Researcher: The starting design is a nanobody against a bacterial Rrf2 family transcriptional regulator.

Target: MFSQTFEYALRAVVFLAERPNSRWTANQIAEAVQVPAGYLAKVMQILAKKEIVKSQRGLNGGFSLARNPDELTVYEVLTIVDPLPRIRQCPLNIESHKVNLCALHRKLDTSMEMVEQSLRDTKISELFAGEPIFPQA

Starting nanobody: EVQLVESGGGLVQAGGSLRLSCVASGIISGDSVMAWYRQPPGNERDWVATIYRDRTVYADSVKGRFTVSRDNAKNTLYLQMNSLEPEDTATYYCWDRGTNIWGQGTLVTVSS

The two are predicted to dock like this:
């Protein structure tokens, strides 16, 4: 249902949100959130281009969260990296279905809308407020 | 670098109260996620509570009895423990998630 890119992006965003005022390299983040380093580097570039994270170069460089975790939603992260598919046109080759979704595909699309709304209602800060997800000894 | 020092532990009767303090001796962001953990004798360290800005979350075993708060001006995290039970006997640690720094702990003993 959700892509690997979205999950990895969400792991990276939560990791950084938990650790304000620190900068982390893509490799450090990848190790901490159990993502292949090359994959995470691509994810971080997308997040930086869309200003979810910010990067700094140099000796003490790295990534940090650029958004307020109480305002950034899971939905925003999803739509930036891999939006959920919606069914806007019936895939069946039936003439009456060209204008409206049938009951089958209307129910599937409505279910996807409910998932999207749940993510719109979920702030990043809600994901780290309890017991830590990424423990460090 | 940041150092955390807990205090306020001691011996208390069941039903009693204690207030633990955790003083930071460095720069801790007011946006840092901080937590209390406890380690009962002979057991693993258990999560007790987390604070992030004005939001607090508690383990089920302490909900309604314990309250965490933060005074950013004093760089201090507090744990108010009420209605203490013998099962609350443990060494209590504070933790700064952002720096992954732990305090040395303060012992709380609750006698029946």
């Amino acid at each position: 249902m959700f892509s690997q890119t979205f999950e990895y992006a969400l792991r990276a965003v939560v990791f950084l949100a938990e650790r304000p005022n620190s900068r982390w390299t893509a490799n450090q983040i990848a190790e901490a959130v159990q993502v292949p380093a090359g994959y995470l580097a691509k994810v971080m570039q997308i997040l930086a281009k869309k200003e979810i994270v910010k990067s700094q170069r140099g000796l003490n460089g790295g990534f940090s969260l650029a958004r307020n975790p109480d305002e950034l939603t899971v939905y925003e992260v999803l739509t930036i990296v891999d939006p959920l598919p919606r069914i806007r046109q019936c895939p069946l080759n039936i003439e009456s279905h060209k204008v409206n979704l049938c009951a089958l595909h209307r129910k599937l699309d409505t279910s996807m809308e409910m998932v999207e709304q749940s993510l719109r209602d979920t702030k990043i800060s809600e994901l780290f407020a309890g017991e830590p997800i990424f423990p460090q000894a | 670098e940041v150092q955390l020092v807990e205090s306020g532990g001691g011996l208390v009767q069941a039903g009693g109260s204690l207030r633990l303090s955790c003083v930071a001796s460095g720069i801790i962001s007011g946006d840092s996620v901080m937590a209390w953990y406890r380690q009962p004798p002979g057991n693993e360290r258990d999560w007790v509570a987390t604070i992030y800005r004005d939001r607090t979350v508690y383990a089920d075993s302490v909900k309604g009895r314990f309250t965490v708060s933060r005074d950013n001006a004093k760089n201090t995290l507090y744990l108010q423990m009420n209605s203490l039970e013998p099962e609350d006997t443990a060494t209590y640690y504070c933790w700064d998630r952002g720096t992954n720094i732990w305090g040395q702990g303060t012992l709380v003993t609750v006698s029946s």

Numbering is sequential along each chain, not by an antibody scheme. How does the nanobody sit?

Modeller: All structures and binding outcomes here are computed, and none is measured. The binder's CDR2 lies along target residues Ser125 to Gly130 and reaches Asp70. CDR1 touches target Asn21, Glu18 and Phe128, while CDR3 meets Glu18, Pro132 and Gln136. Framework residues Tyr37 and Trp47 cover the target loop from Gly130 to Pro132. Each step is compared with the reference, the best design so far.

Researcher: Binder Arg97, in CDR3, forms a salt bridge with target Glu18, rests against Glu18 and Pro132, and hydrogen-bonds to the backbone of Phe128 and Gly130. Give me a call on p.Arg97Phe: keep, cut, or indifferent?

Modeller: Cut; predicted binding worsens. The variant has no reliable placement, so new contacts can't be read. A rigid ring may fit poorly between the target's helix and loop.

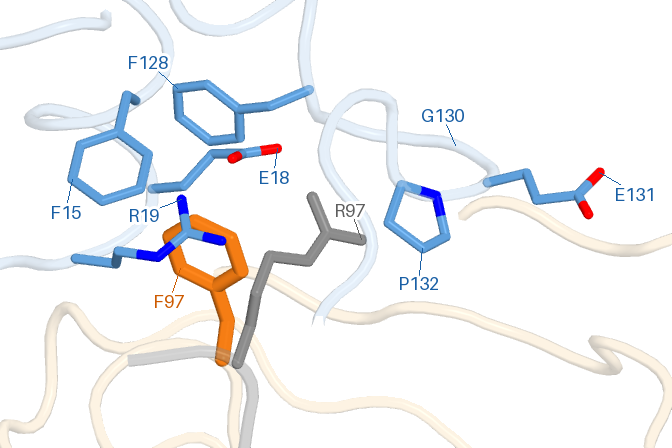
Substitution p.Arg97Phe overlaid on the reference pose near target Glu18, Phe128 and Pro132, with the old side chain gray, the new one orange and target residues blue. Throughout, dashed lines are the polar contacts of just the one model drawn; the discussion ignores those that don't recur across predictions.

Researcher: Binder Arg55, in CDR2, pairs with target Asp70 and hydrogen-bonds to Ser125. Should p.Arg55Tyr/p.Arg97Tyr, replacing both it and the Glu18 partner, be avoided?

Modeller: Yes, predicted binding drops, and the pose is uncertain. Tyrosine can't form either salt bridge, but this step doesn't separate the two substitutions.

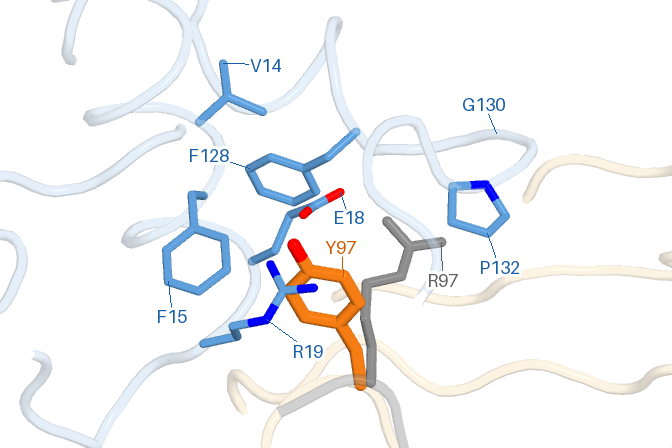
Substitution p.Arg97Tyr overlaid on the reference pose near target Glu18, Phe128 and Pro132.

Researcher: Binder Asn100, also in CDR3, lies against target Gln136. Would p.Arg97Tyr/p.Asn100Asp be a step backward?

Modeller: Yes, modelled binding worsens, with no dependable pose. CDR3 becomes more negative near the target's acidic Glu18, though either substitution could be responsible.

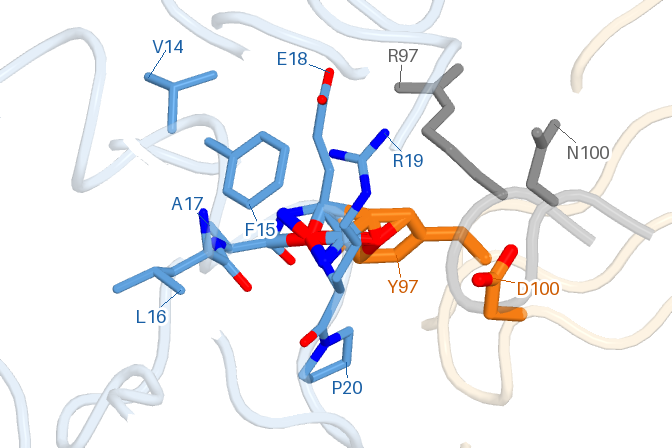
Substitutions p.Arg97Tyr/p.Asn100Asp with target Glu18, Arg19 and Pro20.

Researcher: Binder Asp31, in CDR1, grazes target Pro20, and Tyr52, in CDR2, sits against Ser125 and Phe128. In the model, does p.Asp31Val/p.Tyr52Trp tighten or loosen the complex?

Modeller: It loosens the modelled complex, leaving its geometry unclear. Tryptophan may be too bulky there, or valine may suit the polar surroundings in CDR1 poorly.

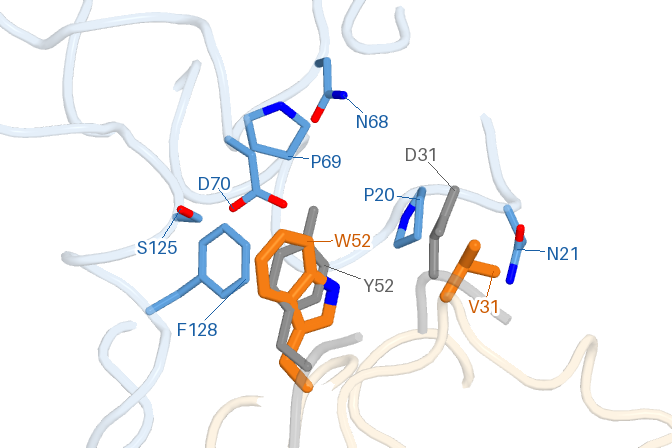
Substitutions p.Asp31Val/p.Tyr52Trp with target Pro20, Asn21, Ser125 and Phe128.

Researcher: Back to binder Arg97, between target Glu18 and Pro132. Is binding enhanced by p.Arg97Tyr alone?

Modeller: No, it is predicted to be diminished, again without a trustworthy pose. This substitution is harmful by itself, so the earlier pairs containing it say little about their other halves. Adding a hydroxyl apparently doesn't make a ring acceptable here.

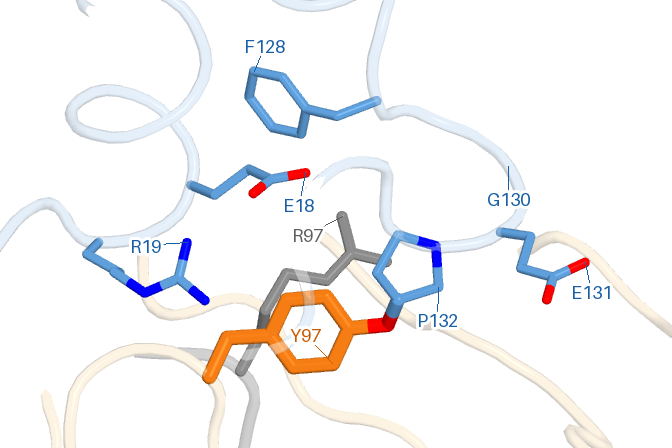
Substitution p.Arg97Tyr with target Glu18, Phe128, Gly130 and Pro132.

Researcher: Binder Thr50, in CDR2, touches target Ala129 and hydrogen-bonds to the Gly130 backbone. What's your call on p.Thr50Met: keep, cut, or indifferent?

Modeller: Cut; computed binding worsens and the model can't settle on a pose. Methionine lacks the hydroxyl and is longer, which probably matters where the target's backbone comes so close.

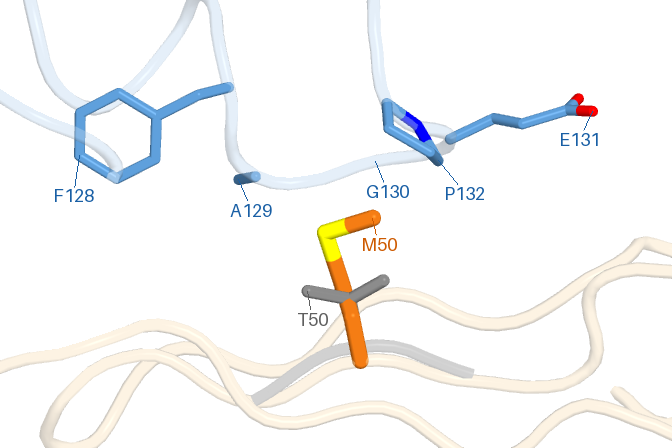
Substitution p.Thr50Met overlaid on the reference pose near target Ala129 and Gly130.

Researcher: Binder Arg53, in CDR2, hydrogen-bonds to target Asn68 and forms a salt bridge with Asp70. Should p.Arg53Glu be avoided?

Modeller: Yes, predicted binding drops, and the docking is unreliable. Reversing the charge likely turns attraction to Asp70 into repulsion.

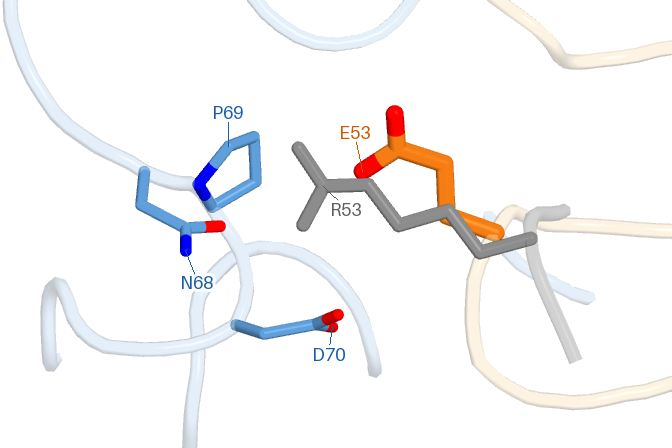
Substitution p.Arg53Glu overlaid on the reference pose near target Asn68, Pro69 and Asp70.

Researcher: Binder Ser29, in CDR1, hydrogen-bonds to target Asn21, while Tyr52 leans on Ser125 and Phe128. Would p.Ser29Thr/p.Tyr52Ile set the binder back?

Modeller: Yes, modelled binding worsens, with no clear placement. Threonine keeps a hydroxyl, whereas isoleucine gives up the flat ring. I suspect the latter, but the pair can't establish that.

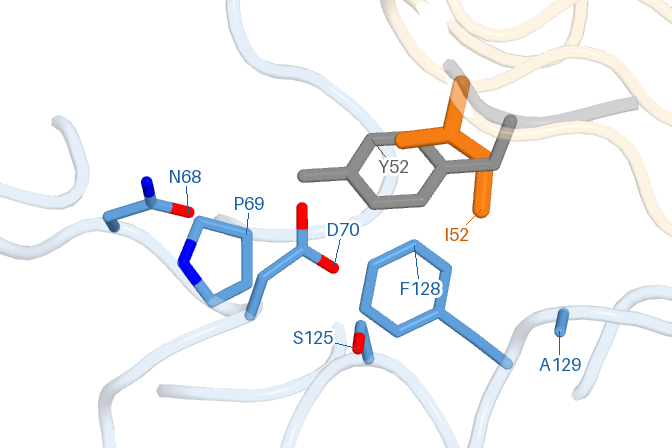
Substitution p.Tyr52Ile with target Asp70, Ser125, Phe128 and Ala129.

Researcher: Take the binder arginines that pair with target Asp70 and Glu18 again. Does p.Arg55Ser/p.Arg97Lys tighten or loosen the modelled complex?

Modeller: It loosens it, and the predicted pose is doubtful. Serine can't replace the salt bridge to Asp70, and lysine keeps arginine's charge but not its shape. Their effects can't be told apart.

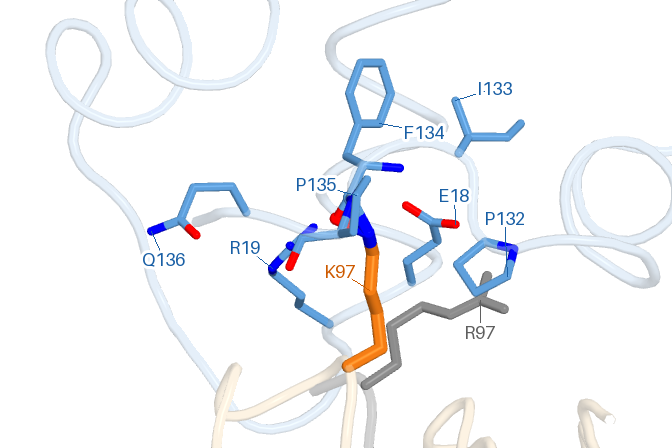
Substitution p.Arg97Lys with target Glu18, Arg19 and Pro132.

Researcher: Is binding enhanced by p.Tyr52Ala, which removes the binder ring lying on target Ser125 and Phe128?

Modeller: No, predicted binding is diminished, and no convincing pose emerges. With this position changed alone, the likely explanation is lost packing against the target's helix.

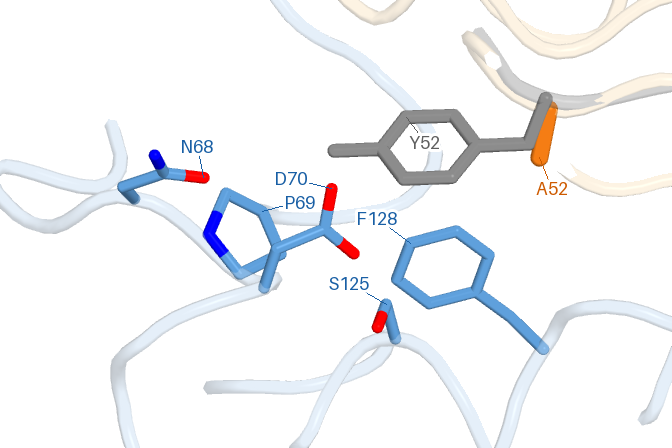
Substitution p.Tyr52Ala overlaid on the reference pose near target Ser125 and Phe128.

Researcher: In CDR1, binder Ser29 has its hydrogen bond to target Asn21, and Gly30 makes no lasting contact. Keep, cut, or indifferent on p.Ser29Tyr/p.Gly30Ser?

Modeller: Keep; predicted binding improves, and this becomes the reference. Tyr29 now rests against target Asn21, and binder Asp31 gains a hydrogen bond to that residue. Ser30 still has no persistent contact. The ring may add surface and serine may stiffen the loop, but neither can be credited alone.

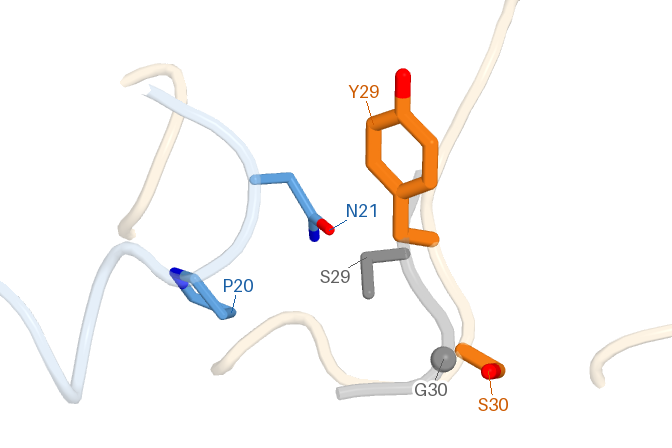
Substitutions p.Ser29Tyr/p.Gly30Ser with target Pro20 and Asn21.

Researcher: Binder Ser32, further along CDR1, only brushes target Asn21. Should p.Ser32Ala be avoided?

Modeller: No, it boosts predicted binding and joins the reference. Ala32 brushes Asn21 just as lightly, so the contacts don't explain the gain.

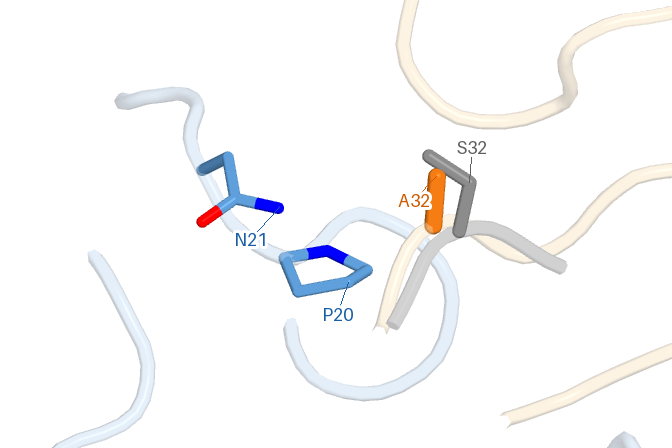
Substitution p.Ser32Ala with target Pro20 and Asn21.

Researcher: Binder Asp31 now lies against target Pro20 and hydrogen-bonds to Asn21. Would p.Asp31Asn be a step backward?

Modeller: Yes, computed binding worsens, so Asp31 stays. Asn31 still meets Pro20, but the hydrogen bond disappears, as does binder Tyr29's contact with Asn21. The carboxylate may be the better acceptor, helping hold CDR1 in place.

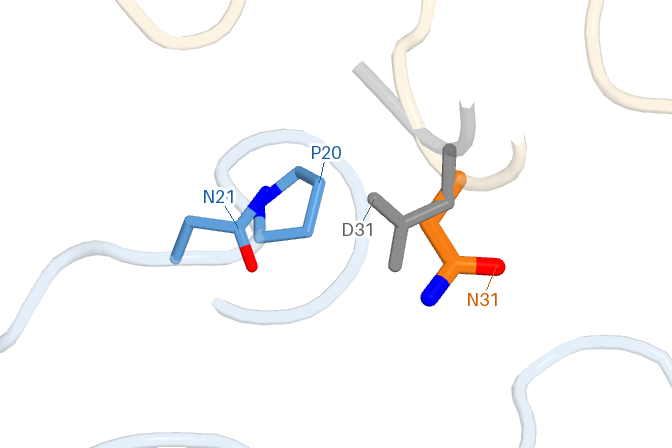
Substitution p.Asp31Asn with target Pro20 and Asn21.

Researcher: Binder Arg97 still has its contacts with target Glu18, Pro132 and the Phe128 and Gly130 backbone. In the model, does p.Arg97Gly tighten or loosen the complex?

Modeller: It tightens the modelled complex and becomes the reference. Gly97 only skims target Glu18 and Arg19, but contacts shift elsewhere. Binder Ala35 now meets target Pro132, Tyr37 meets Pro135, and Tyr52 reaches Ala129. Binder Asp31 and Arg55 lose their hydrogen bonds to target Asn21 and Ser125, and binder Val57 leaves Ala129.

Removing the side chain may let the target's proline-rich loop settle against the nanobody, which rings and lysine would not allow. Those were tried before CDR1 changed, so the comparison is imperfect, but the salt bridge is dispensable here.

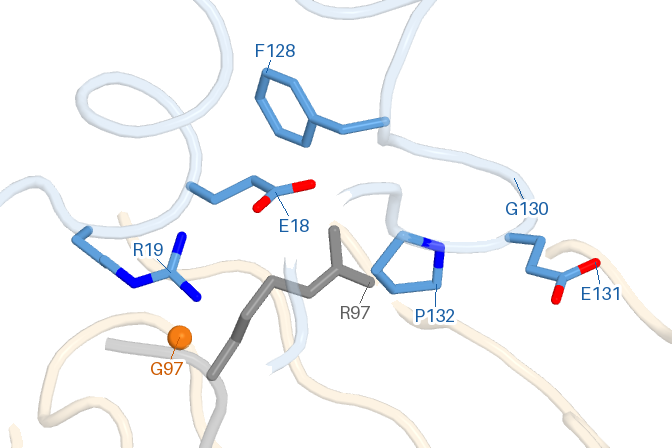
Substitution p.Arg97Gly with target Glu18, Arg19, Phe128 and Pro132.

Researcher: Binder Arg53 retains its hydrogen bond to target Asn68 and salt bridge with Asp70. Is binding enhanced by p.Arg53His?

Modeller: No, predicted binding is diminished, so Arg53 stays. His53 hydrogen-bonds to Asp70, but the salt bridge and Asn68 bond are gone. Binder Tyr52 gains packing and a hydrogen bond with Asp70, and Asp31 regains its bond to target Asn21, yet these don't compensate. Together with the glutamate result, this suggests the site prefers a long, positive side chain.

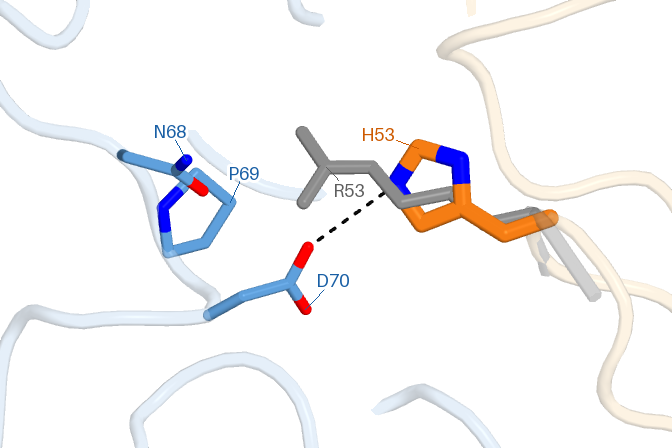
Substitution p.Arg53His with target Asn68, Pro69 and Asp70.

Researcher: Which design is best overall?

Modeller: The one carrying p.Ser29Tyr/p.Gly30Ser/p.Ser32Ala/p.Arg97Gly. It is predicted to bind far better than the start, with moderate confidence in the interface.

Final nanobody: EVQLVESGGGLVQAGGSLRLSCVASGIIYSDAVMAWYRQPPGNERDWVATIYRDRTVYADSVKGRFTVSRDNAKNTLYLQMNSLEPEDTATYYCWDGGTNIWGQGTLVTVSS

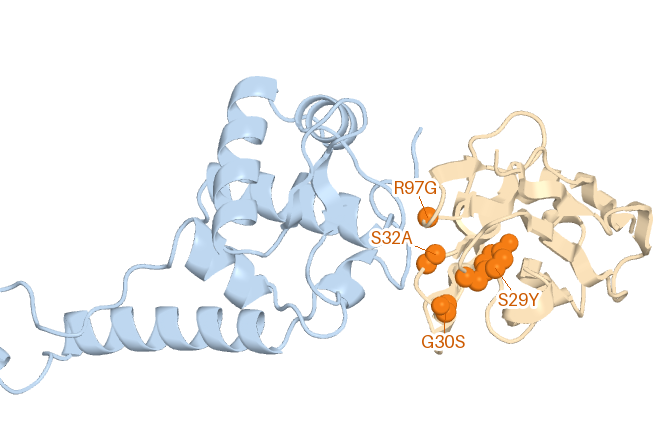
The final complex, with the target pale blue, the binder pale orange and side chains that differ from the start as orange spheres.

Researcher: What does this target want from a binder?

Modeller: The predictions favor positive charge facing the target's Asp70 loop, supplied by binder Arg53 and Arg55, though only Arg53 was varied alone. They favor Tyr52 against the target helix at Ser125 and Phe128, and a small hydroxyl-bearing Thr50 at the Gly130 backbone.

Binder Ala35, Tyr37, Trp47, Trp95 and Trp102, none of them varied, offer largely nonpolar surface to the target loop from Gly130 to Pro135. Binder Val33 meets target Glu18 and Phe128, and Asn100 meets Arg19 and Trp24. In CDR1, the predictions favor Tyr29 with Ser30, aspartate at 31, and alanine at 32, which ends up against target Pro20. At binder position 97, glycine fares best.

They disfavor aromatic rings at binder position 97, methionine at 50, alanine at 52, asparagine at 31, and glutamate or histidine at 53.